# Swapping side chains on a nanobody aimed at a bacterial phosphatase

The target is a protein-tyrosine-phosphatase from Streptomycetaceae, possibly one domain of it: MFRHPKRHRILVVCLGNHNRSPLAAAVLAHTGGEKVEVRSAGLRERHVGGPAHSNAIRAAEDAGYDIRDHRAVKVNHRMLDWADAVLAMDHAVLAELRTMADGTPAAGKLDLYVSGEDVPDPWESDYAAYQVCVDTIQAGAVRHLPDLEN

The starting binder is a 123-residue nanobody: QVKLEESGGGSVQAGGSLRLSCAASGHTSILLNMGWFRQVPGKEREGVARINLLGGATWYADSVRDRFTISQDNAKNTVYLQMNSLKLEDTAIYYCTLLYVDIDEDYKLVYVWGQGTQVTVSS

Predicted complex (target, then binder):
């Protein structure tokens, strides 16, 4: 009896789950296909239950992704336990996740989305900032995906 | 660090054409994306055209699609924006942008903006 291989579970975390992490989740899910299961969350409650920012939805659509059904959630320990990898959109988010995960197995799952760099938060900026954000997220996605040809 | 050399701006009558160029210089790195944004003073920046330098895929704003063409010269690390059928509303400062991987900085992703070049379309 053979089963479909378990999907690689990725949790992407930004501050509000309103701009960067819904975009990154869509990009990772599209690029990784059936080999991944991707969720996103935020550190703050400000946007919980709400959609992604209208500029994020627009920038995603322009790049070929649909995030209109996204609803923001706050990260919790069950999400950290669910994930195989937890990706922080910036160093400040990573630091808070390290504090939250301290002394648990989740501490070993944490990484930056872009190696050594922050994905700039386009919050309160113009639409161009969202386009730059999508460019950066697309460039950073591949290193987090399982080897699709092995 | 990579620098952007922009050229090709200037003045033209409506219906005319201009060609912008942007050359990436300095040592390098894997160049991923290049393109242009534009800004009219007092208004927000607007994405104009972008090209993926590895695969050649292009993107255009609706306002310029069918009139502007972005292309690359791989041998010179240069991209061009051919702007045809120019309209008064195309008047703006055009900023070249580059996203690249800096091999010398542990494969850091870097996003660079040029200093901008003025395009003026008159009737």
């Amino acid at each position: 009896m053979f089963r479909h291989p378990k999907r690689h579970r990725i949790l992407v975390v930004c501050l509000g789950n309103h701009n960067r992490s819904p975009l990154a989740a869509a990009v990772l899910a599209h690029t990784g296909g059936e080999k991944v299961e991707v969720r996103s969350a935020g550190l703050r409650e400000r946007h919980v239950g709400g959609p992604a920012h209208s500029n994020a939805i627009r920038a995603a659509e322009d790049a070929g992704y649909d995030i209109r059904d996204h609803r923001a959630v706050k990260v919790n320990h069950r999400m950290l336990d669910w994930a195989d990898a937890v990706l922080a959109m910036d160093h400040a988010v990573l630091a808070e996740l390290r504090t939250m995960a301290d002394g648990t197995p989740a501490a070993g799952k944490l990484d930056l989305y872009v190696s050594g760099e922050d994905v700039p938060d386009p919050w309160e900026s113009d639409y161009a900032a969202y386009q730059v954000c999508v460019d950066t997220i697309q460039a950073g996605a591949v290193r987090h995906l399982p080897d699709l040809e092995n | 660090q990579v620098k952007l050399e922009e050229s090709g701006g200037g003045s033209v009558q409506a219906g005319g054409s201009l060609r912008l160029s942007c050359a990436a210089s300095g040592h390098t790195s894997i160049l991923l994306n290049m393109g242009w944004f534009r800004q009219v003073p007092g208004k927000e920046r607007e994405g104009v055209a972008r090209i993926n330098l590895l695969g050649g895929a292009t993107w255009y704003a609706d306002s310029v699609r069918d009139r502007f063409t972005i292309s690359q010269d791989n041998a010179k690390n240069t991209v061009y924006l051919q702007m045809n059928s120019l309209k008064l509303e195309d008047t703006a400062i055009y900023y070249c942008t580059l996203l690249y991987v800096d091999i010398d900085e542990d494969y850091k992703l870097v996003y660079v903006w040029g200093q901008g070049t003025q395009v003026t379309v008159s009737s």

The site is mostly helical, centering on target residues A128 to R143, with D62 on another helix and V114, S115, E117 and D126 in loops. It mixes small hydrophobic side chains with acidic ones. The nanobody meets it with CDR2, CDR3 and framework residues F37, E44 and R45.

Every structure and binding effect here is a computational prediction, with no experimental measurement behind it. Numbering runs sequentially along each chain rather than following an antibody scheme. Swaps are always in the binder, and each variant is compared with the baseline, the best design so far.

## 1. K108Y

In CDR3, K108 lies against the target's E117 and forms a salt bridge with it. With tyrosine there, predicted affinity is far lower, and no reliable pose emerges. Losing the charge pair is a plausible cause. The starting design remains the baseline.

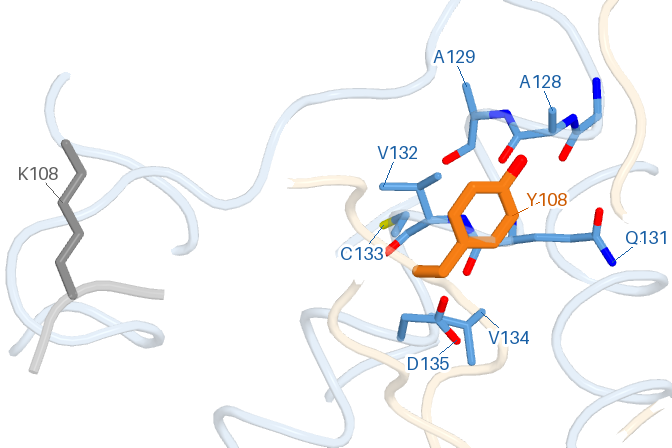
K108Y overlaid on the earlier pose with target A128, V132 and D135, showing the old side chain in gray, the new in orange and the target in blue. Here and below, any dashes link polar atoms that lie close in one sampled model; the discussion ignores those that don't recur across predictions.

## 2. R50Y + L99Y + K108R + L109E

R50 in CDR2 pairs with the target's D135, which L99 in CDR3 also touches. K108 pairs with target E117, and L109 rests on target V114 and A139.

Predicted affinity drops sharply, leaving the pose uncertain. Removing a partner for D135 could hurt, as could putting an acid on a hydrophobic patch, but the swaps cannot be separated. None is kept.

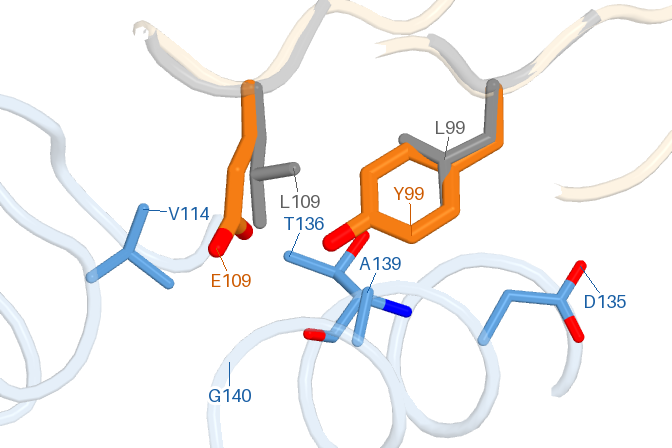
L109E and L99Y on the earlier pose, with target V114, D135 and A139.

## 3. L99I + K108S + L109Y + Y111H

These CDR3 swaps replace the residues touching target D135 (L99), E117 (K108), and V114 and A139 (L109). They also replace Y111, which lies on target V132 and hydrogen-bonds to D135.

The variant has much lower predicted affinity and no dependable placement, so the baseline stands. Several contacts may be weakened at once; serine, for one, cannot form a salt bridge.

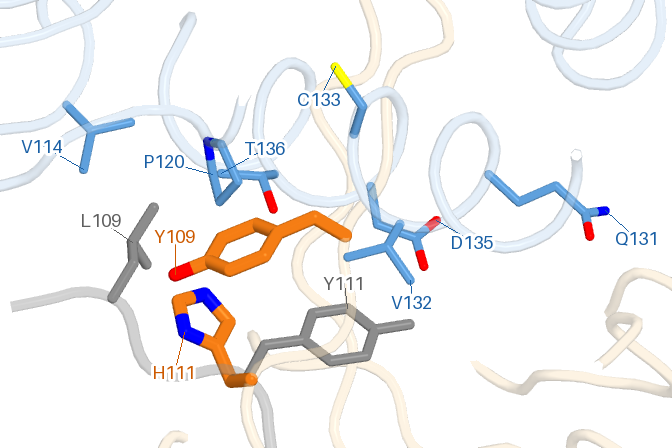
L109Y and Y111H on the earlier pose, with target V114, V132 and D135.

## 4. L31R

L31 sits in CDR1 and makes no consistent contact with the target. Arginine gives far lower predicted affinity and an unresolved pose, and is dropped. The contacts do not explain this, though an effect on the loop's shape is possible.

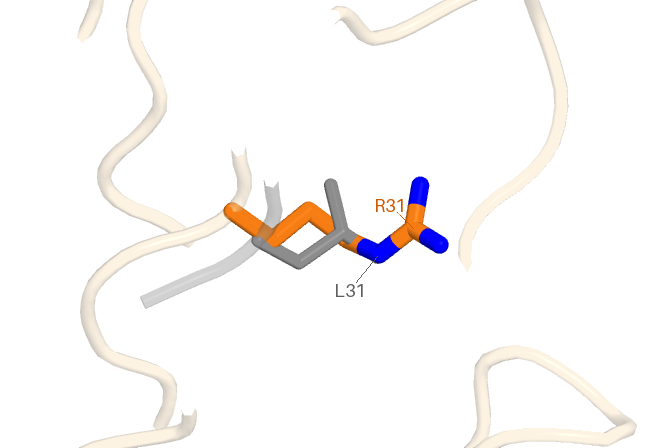
L31R, with no target residue close enough to draw.

## 5. L32F + L109I

L32 in CDR1 only grazes the target's A139, while L109 rests on target V114 and A139. Predicted affinity is higher, and this variant becomes the baseline.

F32 now sits against target A139 and V142, and I109 adds T136 to the old leucine's contacts. Elsewhere, the binder's D106 gains a hydrogen bond to target S115. Fuller coverage of the hydrophobic surface probably helps, although neither swap can be credited alone.

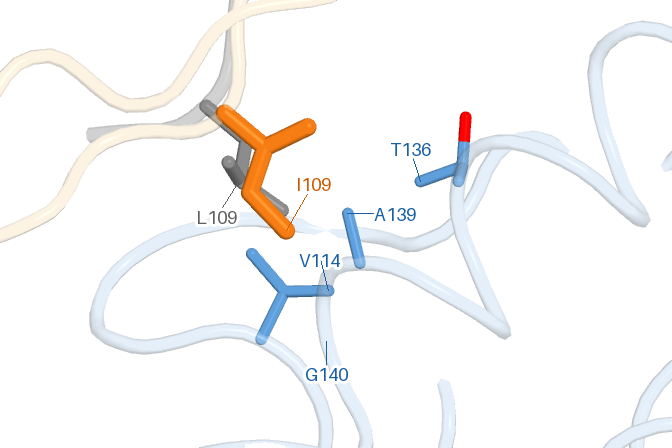
L109I with target V114, T136 and A139.

## 6. N33S + R50E + I109L + Y111E

N33 in CDR1 brushes target D135 and Q138. R50 and Y111 both bond to D135, and I109 covers target V114, T136 and A139.

The combination sends predicted affinity far lower, with no trustworthy pose, and is discarded. Two partners of the acidic D135 become acids themselves, so repulsion is a likely contributor.

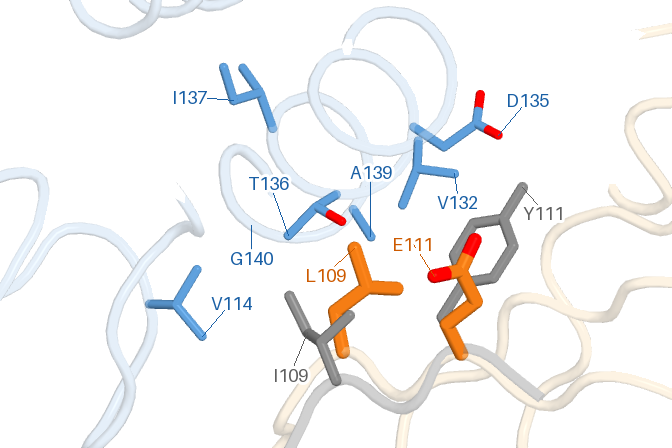
I109L and Y111E on the earlier pose, with target V114, V132 and D135.

## 7. L99F + I109L

L99 leans on target D135, and I109 on target V114, T136 and A139. Predicted affinity falls steeply and the binder's placement is unclear, so both originals stay. The starting design accommodated L109, which makes the bulkier F99 the likelier problem, though this pair cannot prove it.

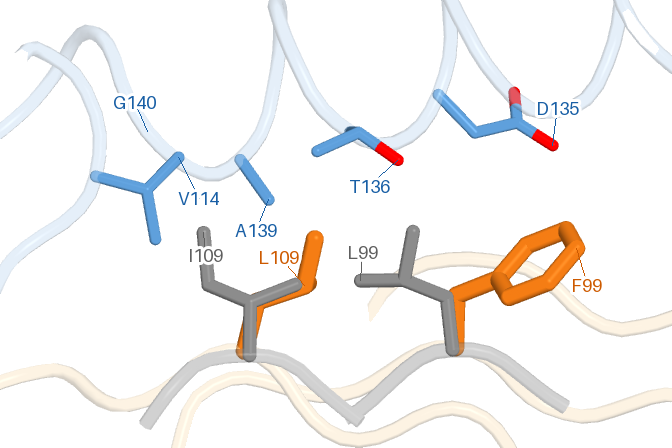
I109L and L99F with target V114, D135 and A139.

## 8. W59Q + L99G + D106L + I109T

W59 in CDR2 lies against target D62, and L99 against D135. D106 hydrogen-bonds to target S115, while I109 covers the patch around A139.

Much lower predicted affinity and a doubtful pose leave the baseline in place. Three side chains lose hydrophobic surface and the other loses its ability to hydrogen-bond, so the damage may be shared.

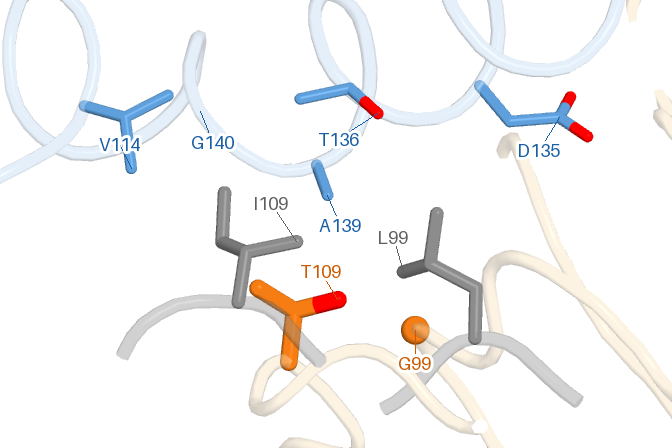
I109T and L99G with target V114, D135 and A139.

## 9. L99R + Y111N

Both L99 and Y111 touch target D135, and Y111 also covers V132. For this pair, predicted affinity is far lower, no convincing pose appears, and neither swap is kept. Arginine could in principle pair with D135, but it may not fit here, and asparagine probably lacks tyrosine's reach.

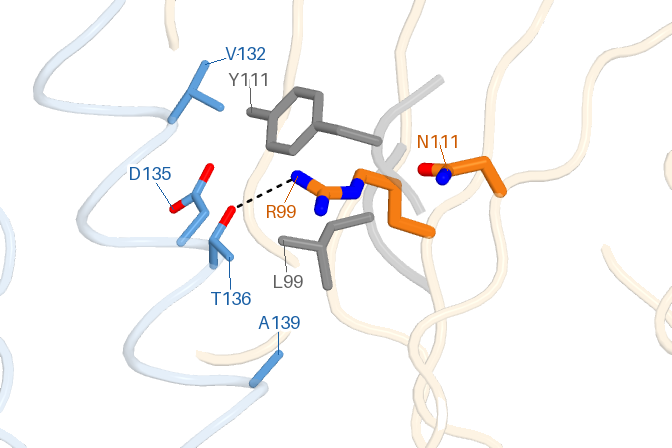
L99R and Y111N with target V132, D135 and T136.

## 10. L99E

This swap changes only the leucine resting on target D135. Predicted affinity is much lower, without a settled pose, so L99 stays.

Glutamate probably repels D135. However, variants with aromatic, basic, branched or absent side chains here also fare badly. Those carry other swaps, but they fit the idea that this spot suits leucine's particular size and shape.

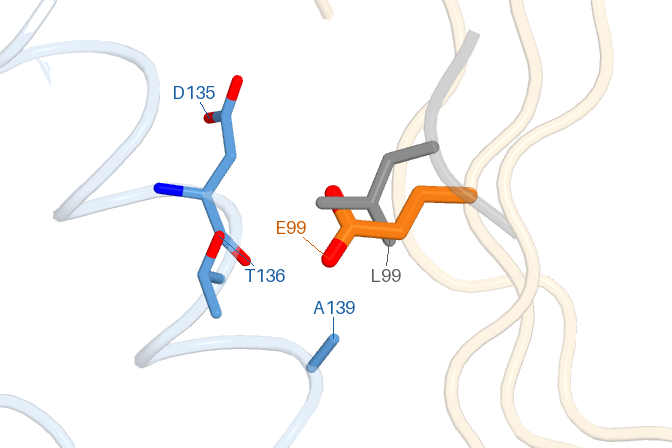
L99E with target D135, T136 and A139.

## 11. T28S + A57G + I103L + V110I

T28 in CDR1, A57 in CDR2, and I103 and V110 in CDR3 have no lasting target contacts. Predicted affinity is about unchanged, and the baseline is retained.

The pose does shift. G57 forms a backbone hydrogen bond with target A63, and L103 skims V142. The binder's N52 touches target A63 and hydrogen-bonds to Q138, while its L54 makes a backbone hydrogen bond to target H30. In exchange, the framework loses contacts: F37 with target A128, E44 with D126, and R45's salt bridge to D126. Gains and losses seem to cancel.

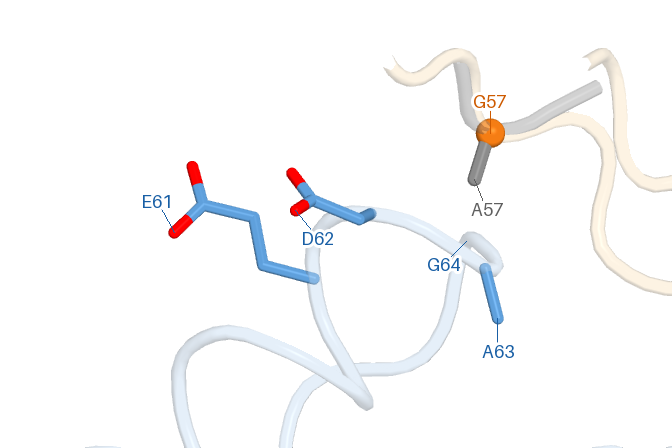
A57G with target E61, D62, A63 and G64, the old binder overlaid on the new pose.

## 12. N33F

N33 makes only glancing contact with target D135 and Q138. Phenylalanine brings higher predicted affinity and joins the baseline.

The ring now lies against both residues, probably filling space the smaller asparagine left open. Even polar target side chains have carbon atoms that a ring can rest on.

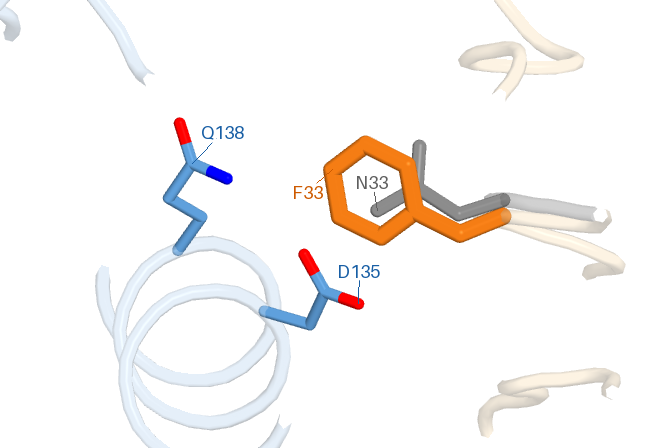
N33F with target D135 and Q138.

## 13. R50K

R50 forms a salt bridge with the target's D135. With lysine, predicted affinity is higher, and the swap is carried forward.

K50 keeps the salt bridge and also nestles against D135. Its slimmer tip may fit better while preserving the positive charge, which the unsuccessful tyrosine and glutamate variants lacked.

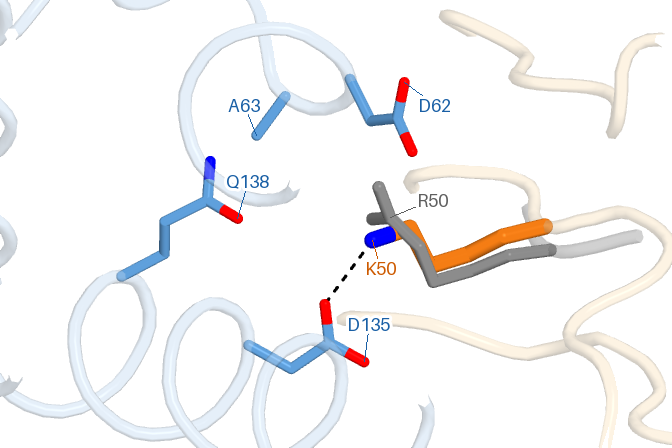
R50K with target D62, A63, D135 and Q138.

## 14. G55D + A57G + Y100L + V110T

G55 and A57 in CDR2 and Y100 and V110 in CDR3 make no persistent contact with the target. The result is higher predicted affinity, and all four swaps enter the baseline.

The new residues have no steady contacts either, so the interface offers no direct explanation. Loop shape might matter, but no single swap can be credited.

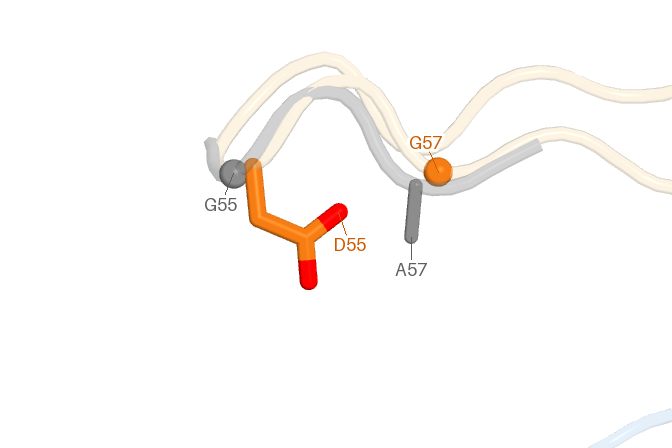
G55D and A57G, with no target residue near enough to draw.

## 15. K50F + L99F + Y107F + Y111V

K50 pairs with target D135, and L99 now touches both D135 and A139. Y107 in CDR3 lies on target V142 and R143, while Y111 covers V132 and hydrogen-bonds to D135.

Predicted affinity ends up far lower, with no credible pose, and the baseline holds. D135 is left without its salt bridge or hydrogen bond, which probably contributes.

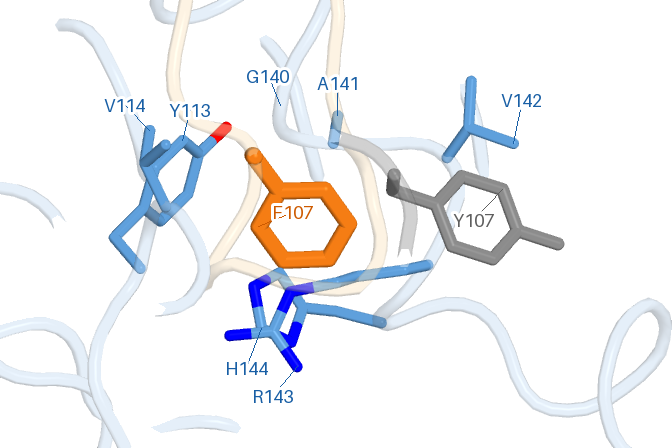
Y107F on the earlier pose, with target V114, V142 and R143.

## The best design

Variant 14 is the best overall, with far higher predicted affinity than the start and a confidently modelled interface. It carries L32F + N33F + R50K + G55D + A57G + Y100L + L109I + V110T.

Its sequence is: QVKLEESGGGSVQAGGSLRLSCAASGHTSILFFMGWFRQVPGKEREGVAKINLLDGGTWYADSVRDRFTISQDNAKNTVYLQMNSLKLEDTAIYYCTLLLVDIDEDYKITYVWGQGTQVTVSS

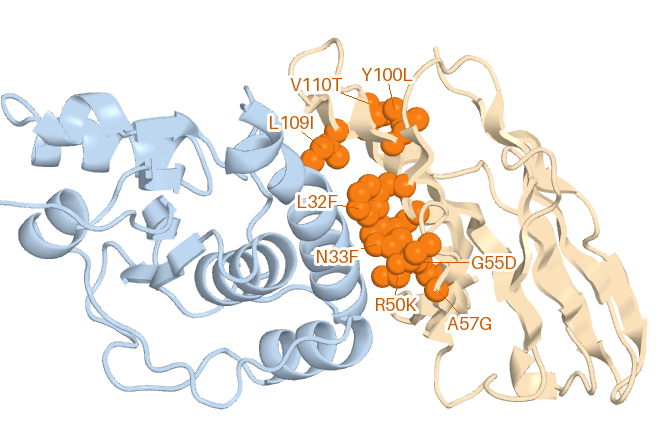
The whole final complex, with the target pale blue, the binder pale orange and side chains that differ from the start as orange spheres.

## What this target wants

The predictions favor a binder built around the target's D135. Binder K50 supplies a positive charge, Y111 a hydrogen bond, and L99 and F33 close packing. Single swaps support lysine over arginine at 50 and phenylalanine over asparagine at 33.

The neighboring surface appears to suit hydrophobic side chains: F32 on target Q138 and A139, V101 on A139, I109 on V114, T136 and A139, and Y107 on V142 and R143. Binder F37 covers target A128, Q131 and V132. Around the edge, the binder's R45 pairs with target D126, its D106 hydrogen-bonds to S115, and its W59 rests on D62. Binder E44 sits near the like-charged D126, an untested possible weak spot.

The predictions disfavor acids facing D135, and every variant that replaces L99 or Y111 fares badly, though mostly alongside other swaps. They also argue against L31R and K108Y, even though neither position is among the final design's contacts.